User: The target is an EF-hand domain-containing protein from Ostreidae.

Target sequence: MEISQPRNAFRELFFKHASEDGKLEAKELKEFISELSRTELNEPLKFSTETCRSLVTMMDRNRSGGMNYGEALKMWREIKEYIAVFQQFDVDKVGEIKIPQFDKLLRSLASTLGFPVNRRIEMAIVRRYADRDDKIRLQDFIIIICKLTLMHQIFKEQQAKSGASDSTSFSMNEVKTAVVVSYQRACRA

Starting binder sequence: DILEELKEKAKKFKNKKFSWEEAILVMLFFSKNFPDTKSEEEEIEAVEEYFANGDDDEIIDALKKAQ

Predicted starting complex, target first:
Amino acid sequence: MEISQPRNAFRELFFKHASEDGKLEAKELKEFISELSRTELNEPLKFSTETCRSLVTMMDRNRSGGMNYGEALKMWREIKEYIAVFQQFDVDKVGEIKIPQFDKLLRSLASTLGFPVNRRIEMAIVRRYADRDDKIRLQDFIIIICKLTLMHQIFKEQQAKSGASDSTSFSMNEVKTAVVVSYQRACRA
Amino acid sequence: DILEELKEKAKKFKNKKFSWEEAILVMLFFSKNFPDTKSEEEEIEAVEEYFANGDDDEIIDALKKAQ
């Protein structure tokens, strides 16, 4: 006997975990993703609180302090796309990829996301996030995406404020500001 | 002579332009230089103090090390 699944399972899970204001903070998002992924992906995604803070920071454009329902829908769609890309290179299905495969993955993703990533950036990311076994975990990949997206967003905001047209050229003060703001936004999520 | 050296240093930093790639390298390099043992609030204060005190040579050195 086949029973059709509820069309609003995502919505029910979201409001199960959301606070009274209808938003998920990082801790609530962690439980929401774990339960949702068990249902939709047949395995729970066990993201750290740090990873979930990065996700909230990336999606919370008005800096309201949490992820609303619409933002959660967009986040989940993007996470599934990122997982699908990661799995193309995680051929052994172990949730980790070796550095040569991560190099290919990141170049494929940079083309899709529209921000330039060169070999120096790839090596810096590997140096920061690869474990002692020279592997990148899925949740580290998600953190990397969130940080690159956030940084790109901050630079675009700075360029819009200054009226500058050159998206590839930043002053020392613009770089300093972007780094400081990226830390401020990550900690407040 | 000292005055000319200071003027050239000021010109160097005032005129430095960063590519998107260089800006990301700075962010990634400095993310590993702040202590993991601090609370997130303390980490923000350290980052703010570090850049507010404005030693541009360290940012340039970070780019050299990333190359």

All structures and binding changes here are computational predictions, not experimental observations.

The first trial is S31D, in the binder's second helix. Ser31 has no contacts to go by, since the starting design has no reliable placement on the target. Could S31D cost the binder some grip?

Reply: No, the predicted grip tightens, and S31D enters the current lead. Asp31 forms salt bridges with the target's Arg128 and Lys147 and hydrogen bonds to Tyr129 and, through the backbone, Arg128. A negative charge between two positive side chains probably anchors the binder.

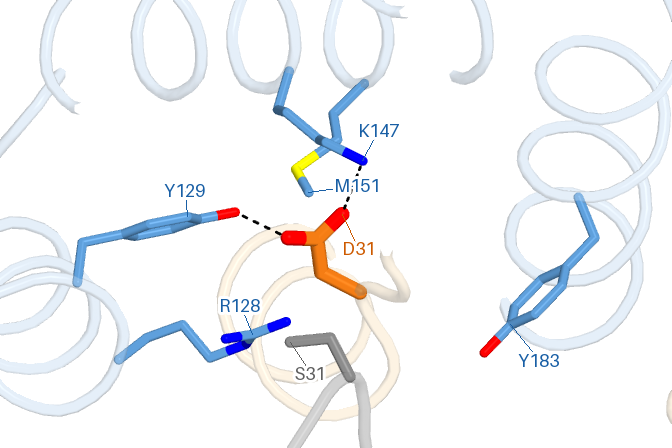
S31D near the target's Arg128, Tyr129 and Lys147, with the old side chain gray, the new one orange and target residues blue. Throughout, dashed lines are the polar contacts of just the one model drawn; the text follows the consensus of the predictions, so the two can differ.

User: In the third helix, Glu48 rests against the target's Val180 and hydrogen bonds to Gln184. How does E48K look for binding?

Reply: Very poor; predicted binding deteriorates sharply, and the binder no longer has a dependable pose. The positive charge may be unwelcome on a target face already rich in lysine and arginine. Glu48 stays.

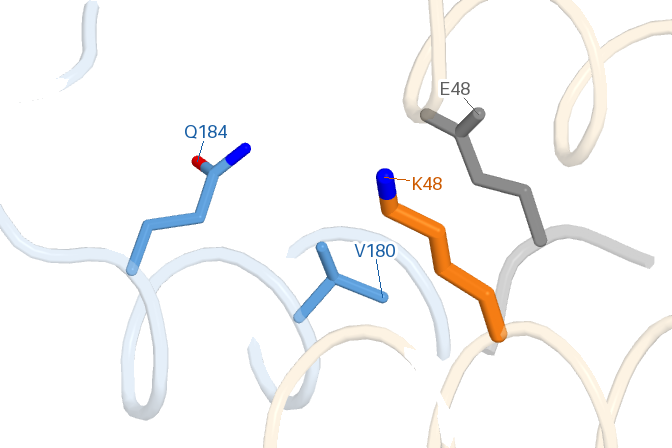
E48K beside the target's Val180 and Gln184.

User: Next is E21Q/L25A/M27F/A66W. Glu21 bonds to the target's Asn118 and Arg120, Leu25 lies against Arg120 and Ile121, Met27 meets Met151, Phe155 and Ala178, and Ala66 grazes Arg127. Would this be a step backward?

Reply: Yes, predicted binding worsens, and the set is dropped. The binder's placement becomes uncertain. Removing a charge, shrinking a leucine or adding bulky rings could each be responsible.

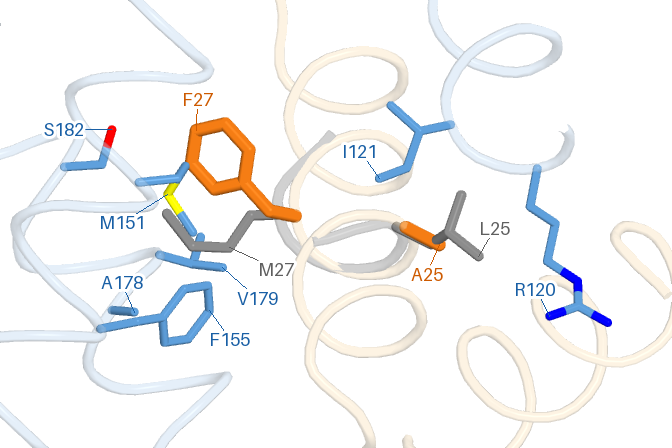
M27F and L25A near the target's Arg120, Ile121, Met151 and Phe155.

User: Glu40 and Glu43 just reach the target's Cys187. In the fourth helix, Ile59 and Ile60 sit against its Met172, with Ile59 also on Lys176. Could E40R/E43M/I59N/I60R weaken the binder's hold?

Reply: Yes, the modelled hold loosens, so these are left behind too. No trustworthy pose emerges. Replacing hydrophobic isoleucines and shifting the charge toward positive are both plausible causes, but this trial cannot separate them.

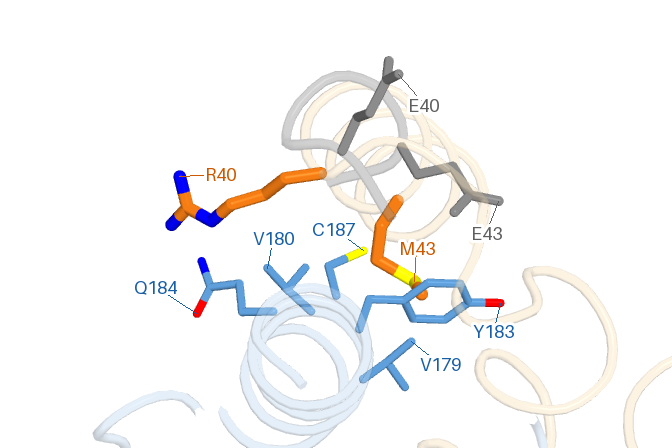
E40R and E43M laid onto the earlier design's pose, near the target's Tyr183, Gln184 and Cys187.

User: How does P35K/E40P/E41K/I44L look? Pro35, in a loop, and Glu41 have no steady target contact. Glu40 brushes the target's Cys187, and Ile44 leans on Gln184 and Cys187.

Reply: Promising: computed binding improves, and all four join the current lead. Pro40 nestles against the target's Arg53 and Cys187, and Leu44 against Tyr183 and Gln184. Lys35 lightly touches Arg128, Tyr129 and Ala130, and Lys41 skims Cys187. The binder's second helix gains packing, although Glu21 loses its bonds to the target's Asn118 and Arg120. Better seating may explain the gain, but no single substitution can be credited.

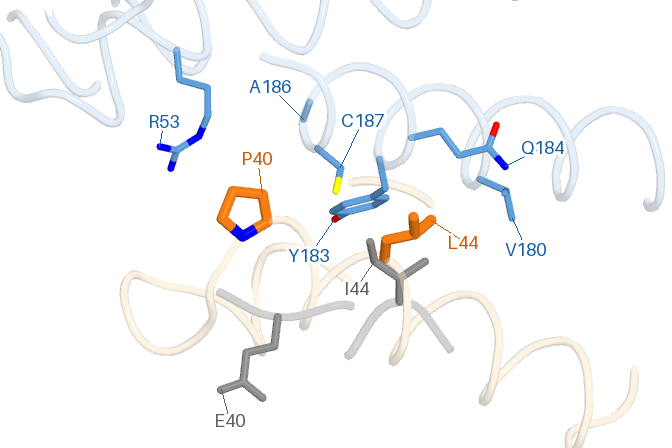
I44L and E40P, with the old binder laid onto the new pose, near the target's Arg53, Tyr183, Gln184 and Cys187.

User: Ile24, in the second helix, touches the target's Ile121 and Leu148. Would I24V be a step backward?

Reply: No, by prediction it is more like standing still, and Ile24 remains. Valine keeps the target's Ile121 but loses Leu148, so a slightly shorter hydrophobic side chain seems tolerable.

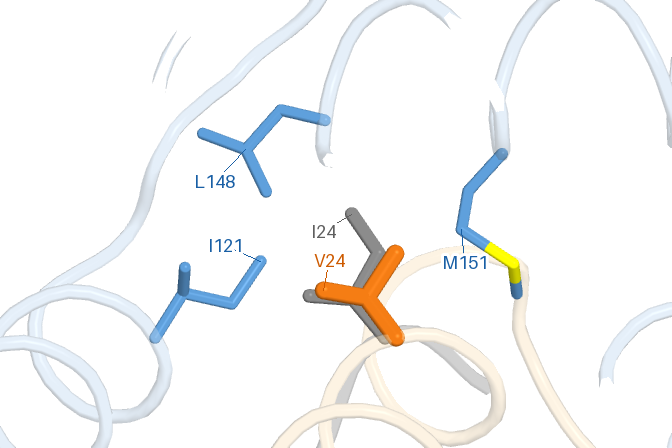
I24V among the target's Ile121, Leu148 and Met151.

User: Phe13, in the first helix, has no lasting target contact, while Glu21 now lies against the target's Asn118 and Ile121. Could F13L/E21D cost some grip?

Reply: No, the predicted grip stays as before, and the pair is not adopted. Leu13 also stays clear of the target. Asp21 adds a hydrogen bond to the target's Asn118 and a salt bridge with Arg120, but the binder's Leu28 and Lys32 lose packing, which may offset them.

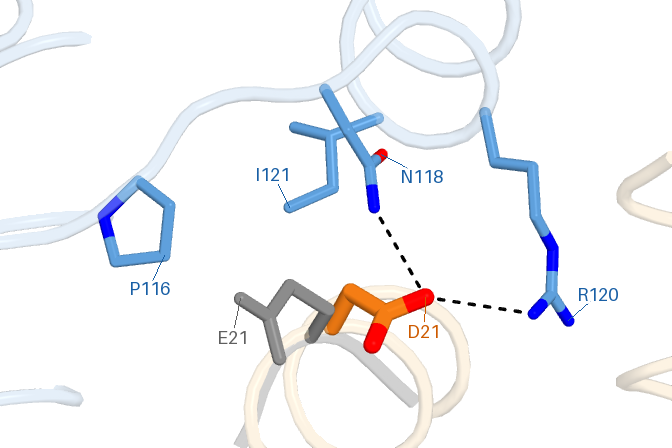
E21D near the target's Asn118, Arg120 and Ile121.

User: Leu25 rests on the target's Arg120, and Asp56 touches Met172 and forms a salt bridge with Lys176. How does L25H/D56E look?

Reply: Poor; modelled binding declines, and neither is kept. Glu56 preserves the old contacts, and His25 even adds a hydrogen bond to the backbone of the target's Ile121. Packing lost by the binder's Lys32, Pro40 and Ile59 may matter, but the contacts give no clear explanation.

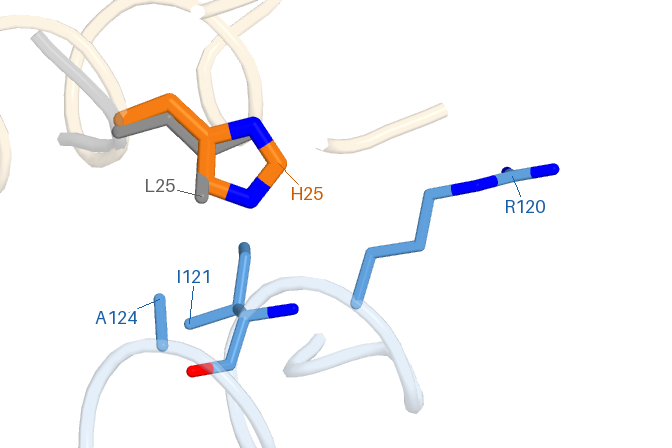
L25H beside the target's Arg120, Ile121 and Ala124.

User: Glu48 now only brushes the target's Val180 and Gln184. Would E48Q set the binder back?

Reply: No, predicted binding holds level, and Glu48 remains. Glutamine makes the same light contacts. The negative charge seems dispensable in this lead, suggesting that the earlier trouble came from introducing lysine.

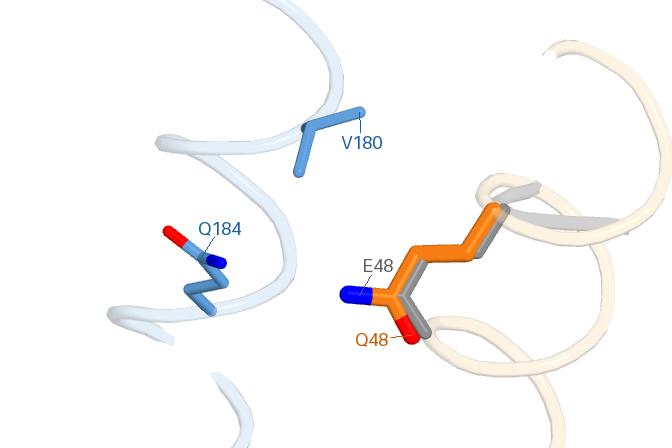
E48Q next to the target's Val180 and Gln184.

User: Leu28 sits against the target's Ala124 and Ile125. Could L28M loosen the grip?

Reply: No, the computed grip is much the same, so Leu28 stays. Methionine keeps both contacts and reaches the target's Arg128, while the binder's Lys32 loses its packing there and comes near the like-charged Arg127. These shifts may cancel out.

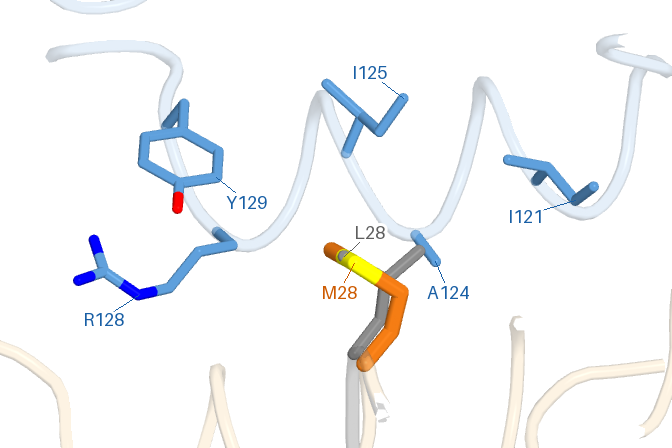
L28M near the target's Ala124, Ile125 and Arg128.

User: Lys16, in a binder loop, grazes the target's Phe170. How does K16R look?

Reply: Unremarkable, with predicted binding about unchanged, and it is not kept. Arginine also skims the target's Ser171 and Met172, but such glancing contacts probably contribute little.

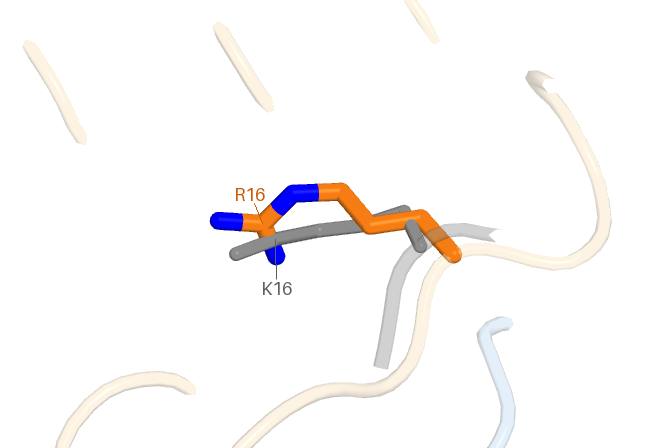
K16R, with no target residue close enough to be drawn.

User: Leu25 lies on the target's Arg120, and the loop residue Asp36 sits near the target's like-charged Glu50. Would L25E/D36H be a step backward?

Reply: No, the prediction shows no real movement, and the current lead stands. Glu25 forms a salt bridge with the target's Arg120, and His36 removes the repulsion without making a steady contact. Both sound helpful, but rearranged packing along the binder's second helix may absorb any benefit.

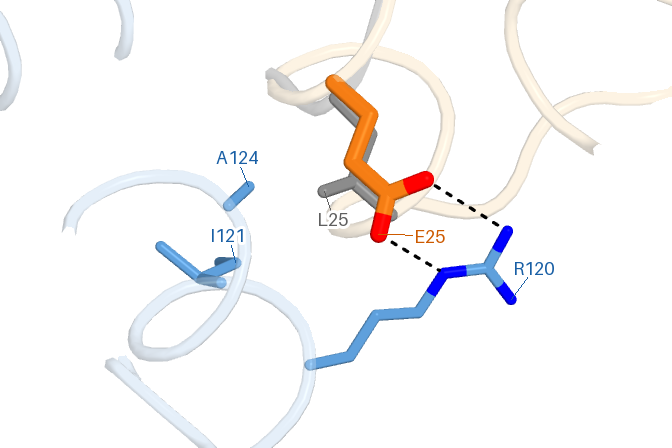
L25E near the target's Arg120, Ile121 and Ala124.

User: Lys32 rests against the target's Arg128, and Lys41 just reaches Cys187. Could K32R/K41A cost some grip?

Reply: No, the expected grip stays as it was, and both lysines remain. Arg32 touches the target's Arg127 as well as Arg128, though charge repulsion may offset the extra packing. Ala41 still brushes Cys187, so a long side chain seems unnecessary there.

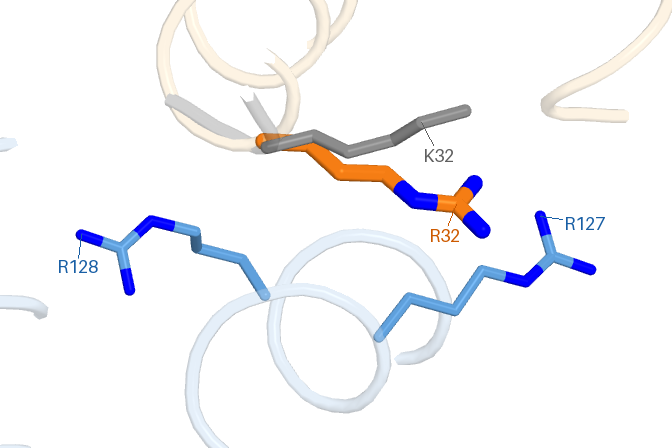
K32R beside the target's Arg127 and Arg128.

User: Trp20 sits among the target's Phe115, Met151, His152, Phe155 and Phe170, and Glu21 against Asn118 and Ile121. How does W20F/E21D look?

Reply: Promising: predicted binding improves, and both enter the current lead. Phe20 keeps those neighbors except Phe170, and Asp21 hydrogen bonds to the target's Asn118. Since E21D brought no gain alongside F13L, the smaller ring may simply fit this largely aromatic pocket better, although W20F is not tested alone.

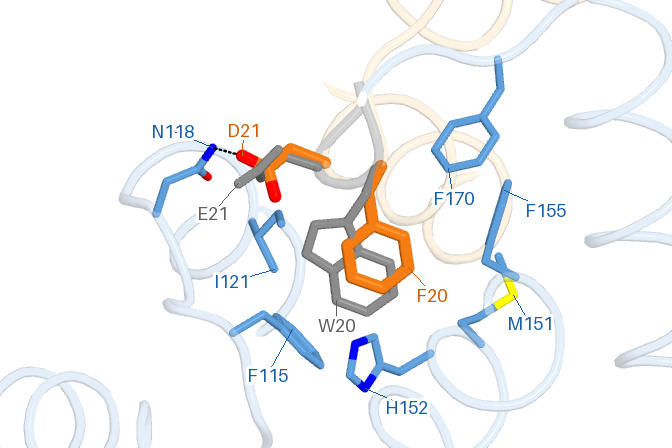
W20F and E21D near the target's Phe115, Asn118, Ile121, His152 and Phe155.

User: Phe30, in the second helix, lies against the target's Val179 and Tyr183. Would F30V be a step backward?

Reply: No, it is a predicted step forward, and Val30 joins the current lead. Valine keeps both contacts with less bulk. The binder's Ile24 gains the target's Met151 while a few other contacts lapse, so the helix may settle more comfortably without the ring.

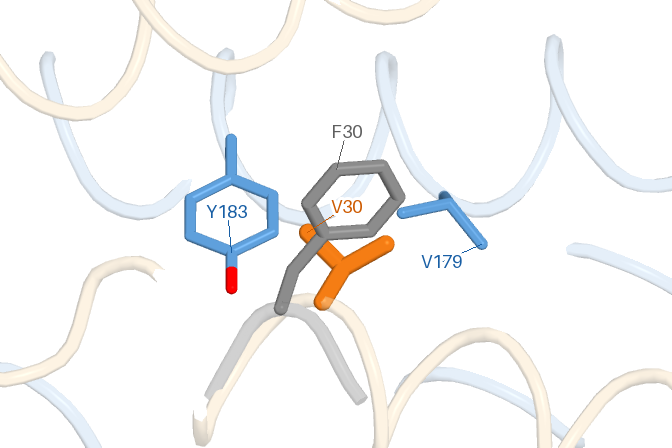
F30V against the target's Val179 and Tyr183.

User: Met27 touches the target's Lys147 and Met151, and Ala66 grazes Arg120 and Arg127. Could M27L/A66L weaken the hold?

Reply: No, the modelled hold is about the same, and the pair is not adopted. Leu27 trades the target's Lys147 for Val179, which the binder's Val30 loses. Leu66 meets the target's Met123 and Arg127 and makes a backbone hydrogen bond to Arg120. Here too, added contacts do not guarantee a gain.

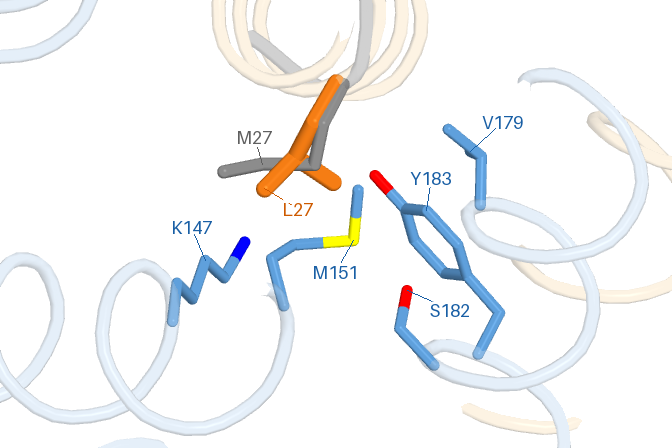
M27L near the target's Lys147, Met151 and Val179.

User: Which design is best overall, and what does this target want?

Reply: The best carries W20F/E21D/F30V/S31D/P35K/E40P/E41K/I44L. It is predicted to bind far better than the start, with a confidently modelled interface.

Final sequence: DILEELKEKAKKFKNKKFSFDEAILVMLFVDKNFKDTKSPKEELEAVEEYFANGDDDEIIDALKKAQ

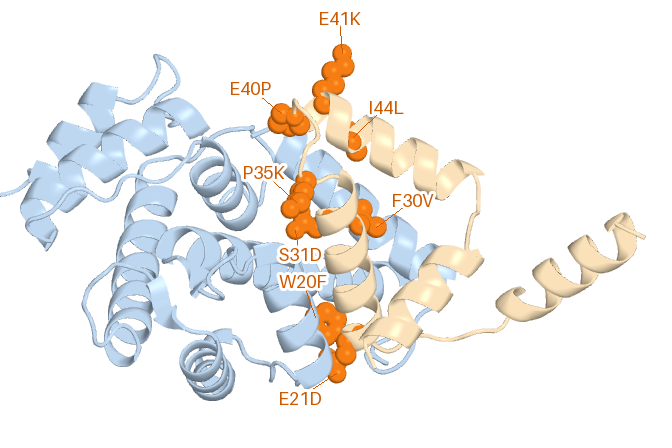
The whole final complex, with the target pale blue, the binder pale orange and side chains that differ from the start as orange spheres.

The predictions favor a largely hydrophobic second helix with an acidic anchor, Asp31, between the target's Arg128 and Lys147. Along that helix, they favor phenylalanine at position 20 against the target's Phe115, His152 and Phe155, medium hydrophobic side chains at 24, 27 and 28 against Ile121, Ile125, Leu148 and Met151, and a compact valine at 30 against Val179 and Tyr183. The binder's Asp21 adds a hydrogen bond to the target's Asn118.

Around this core, the binder's Pro40, Leu44, Val47 and Phe51 cover the target helix running from Lys176 to Cys187. The binder's Phe18, Asp56 and Ile59 gather around the target's Met172, with Asp56 also pairing with Lys176.

The predictions argue most clearly against lysine at binder position 48, and favor valine over a bulky ring at 30. More tentatively, since these changes come in groups, they discourage histidine or alanine at 25 and polar replacements at 59 and 60. Extra salt bridges and glancing contacts at the rim bring little predicted benefit.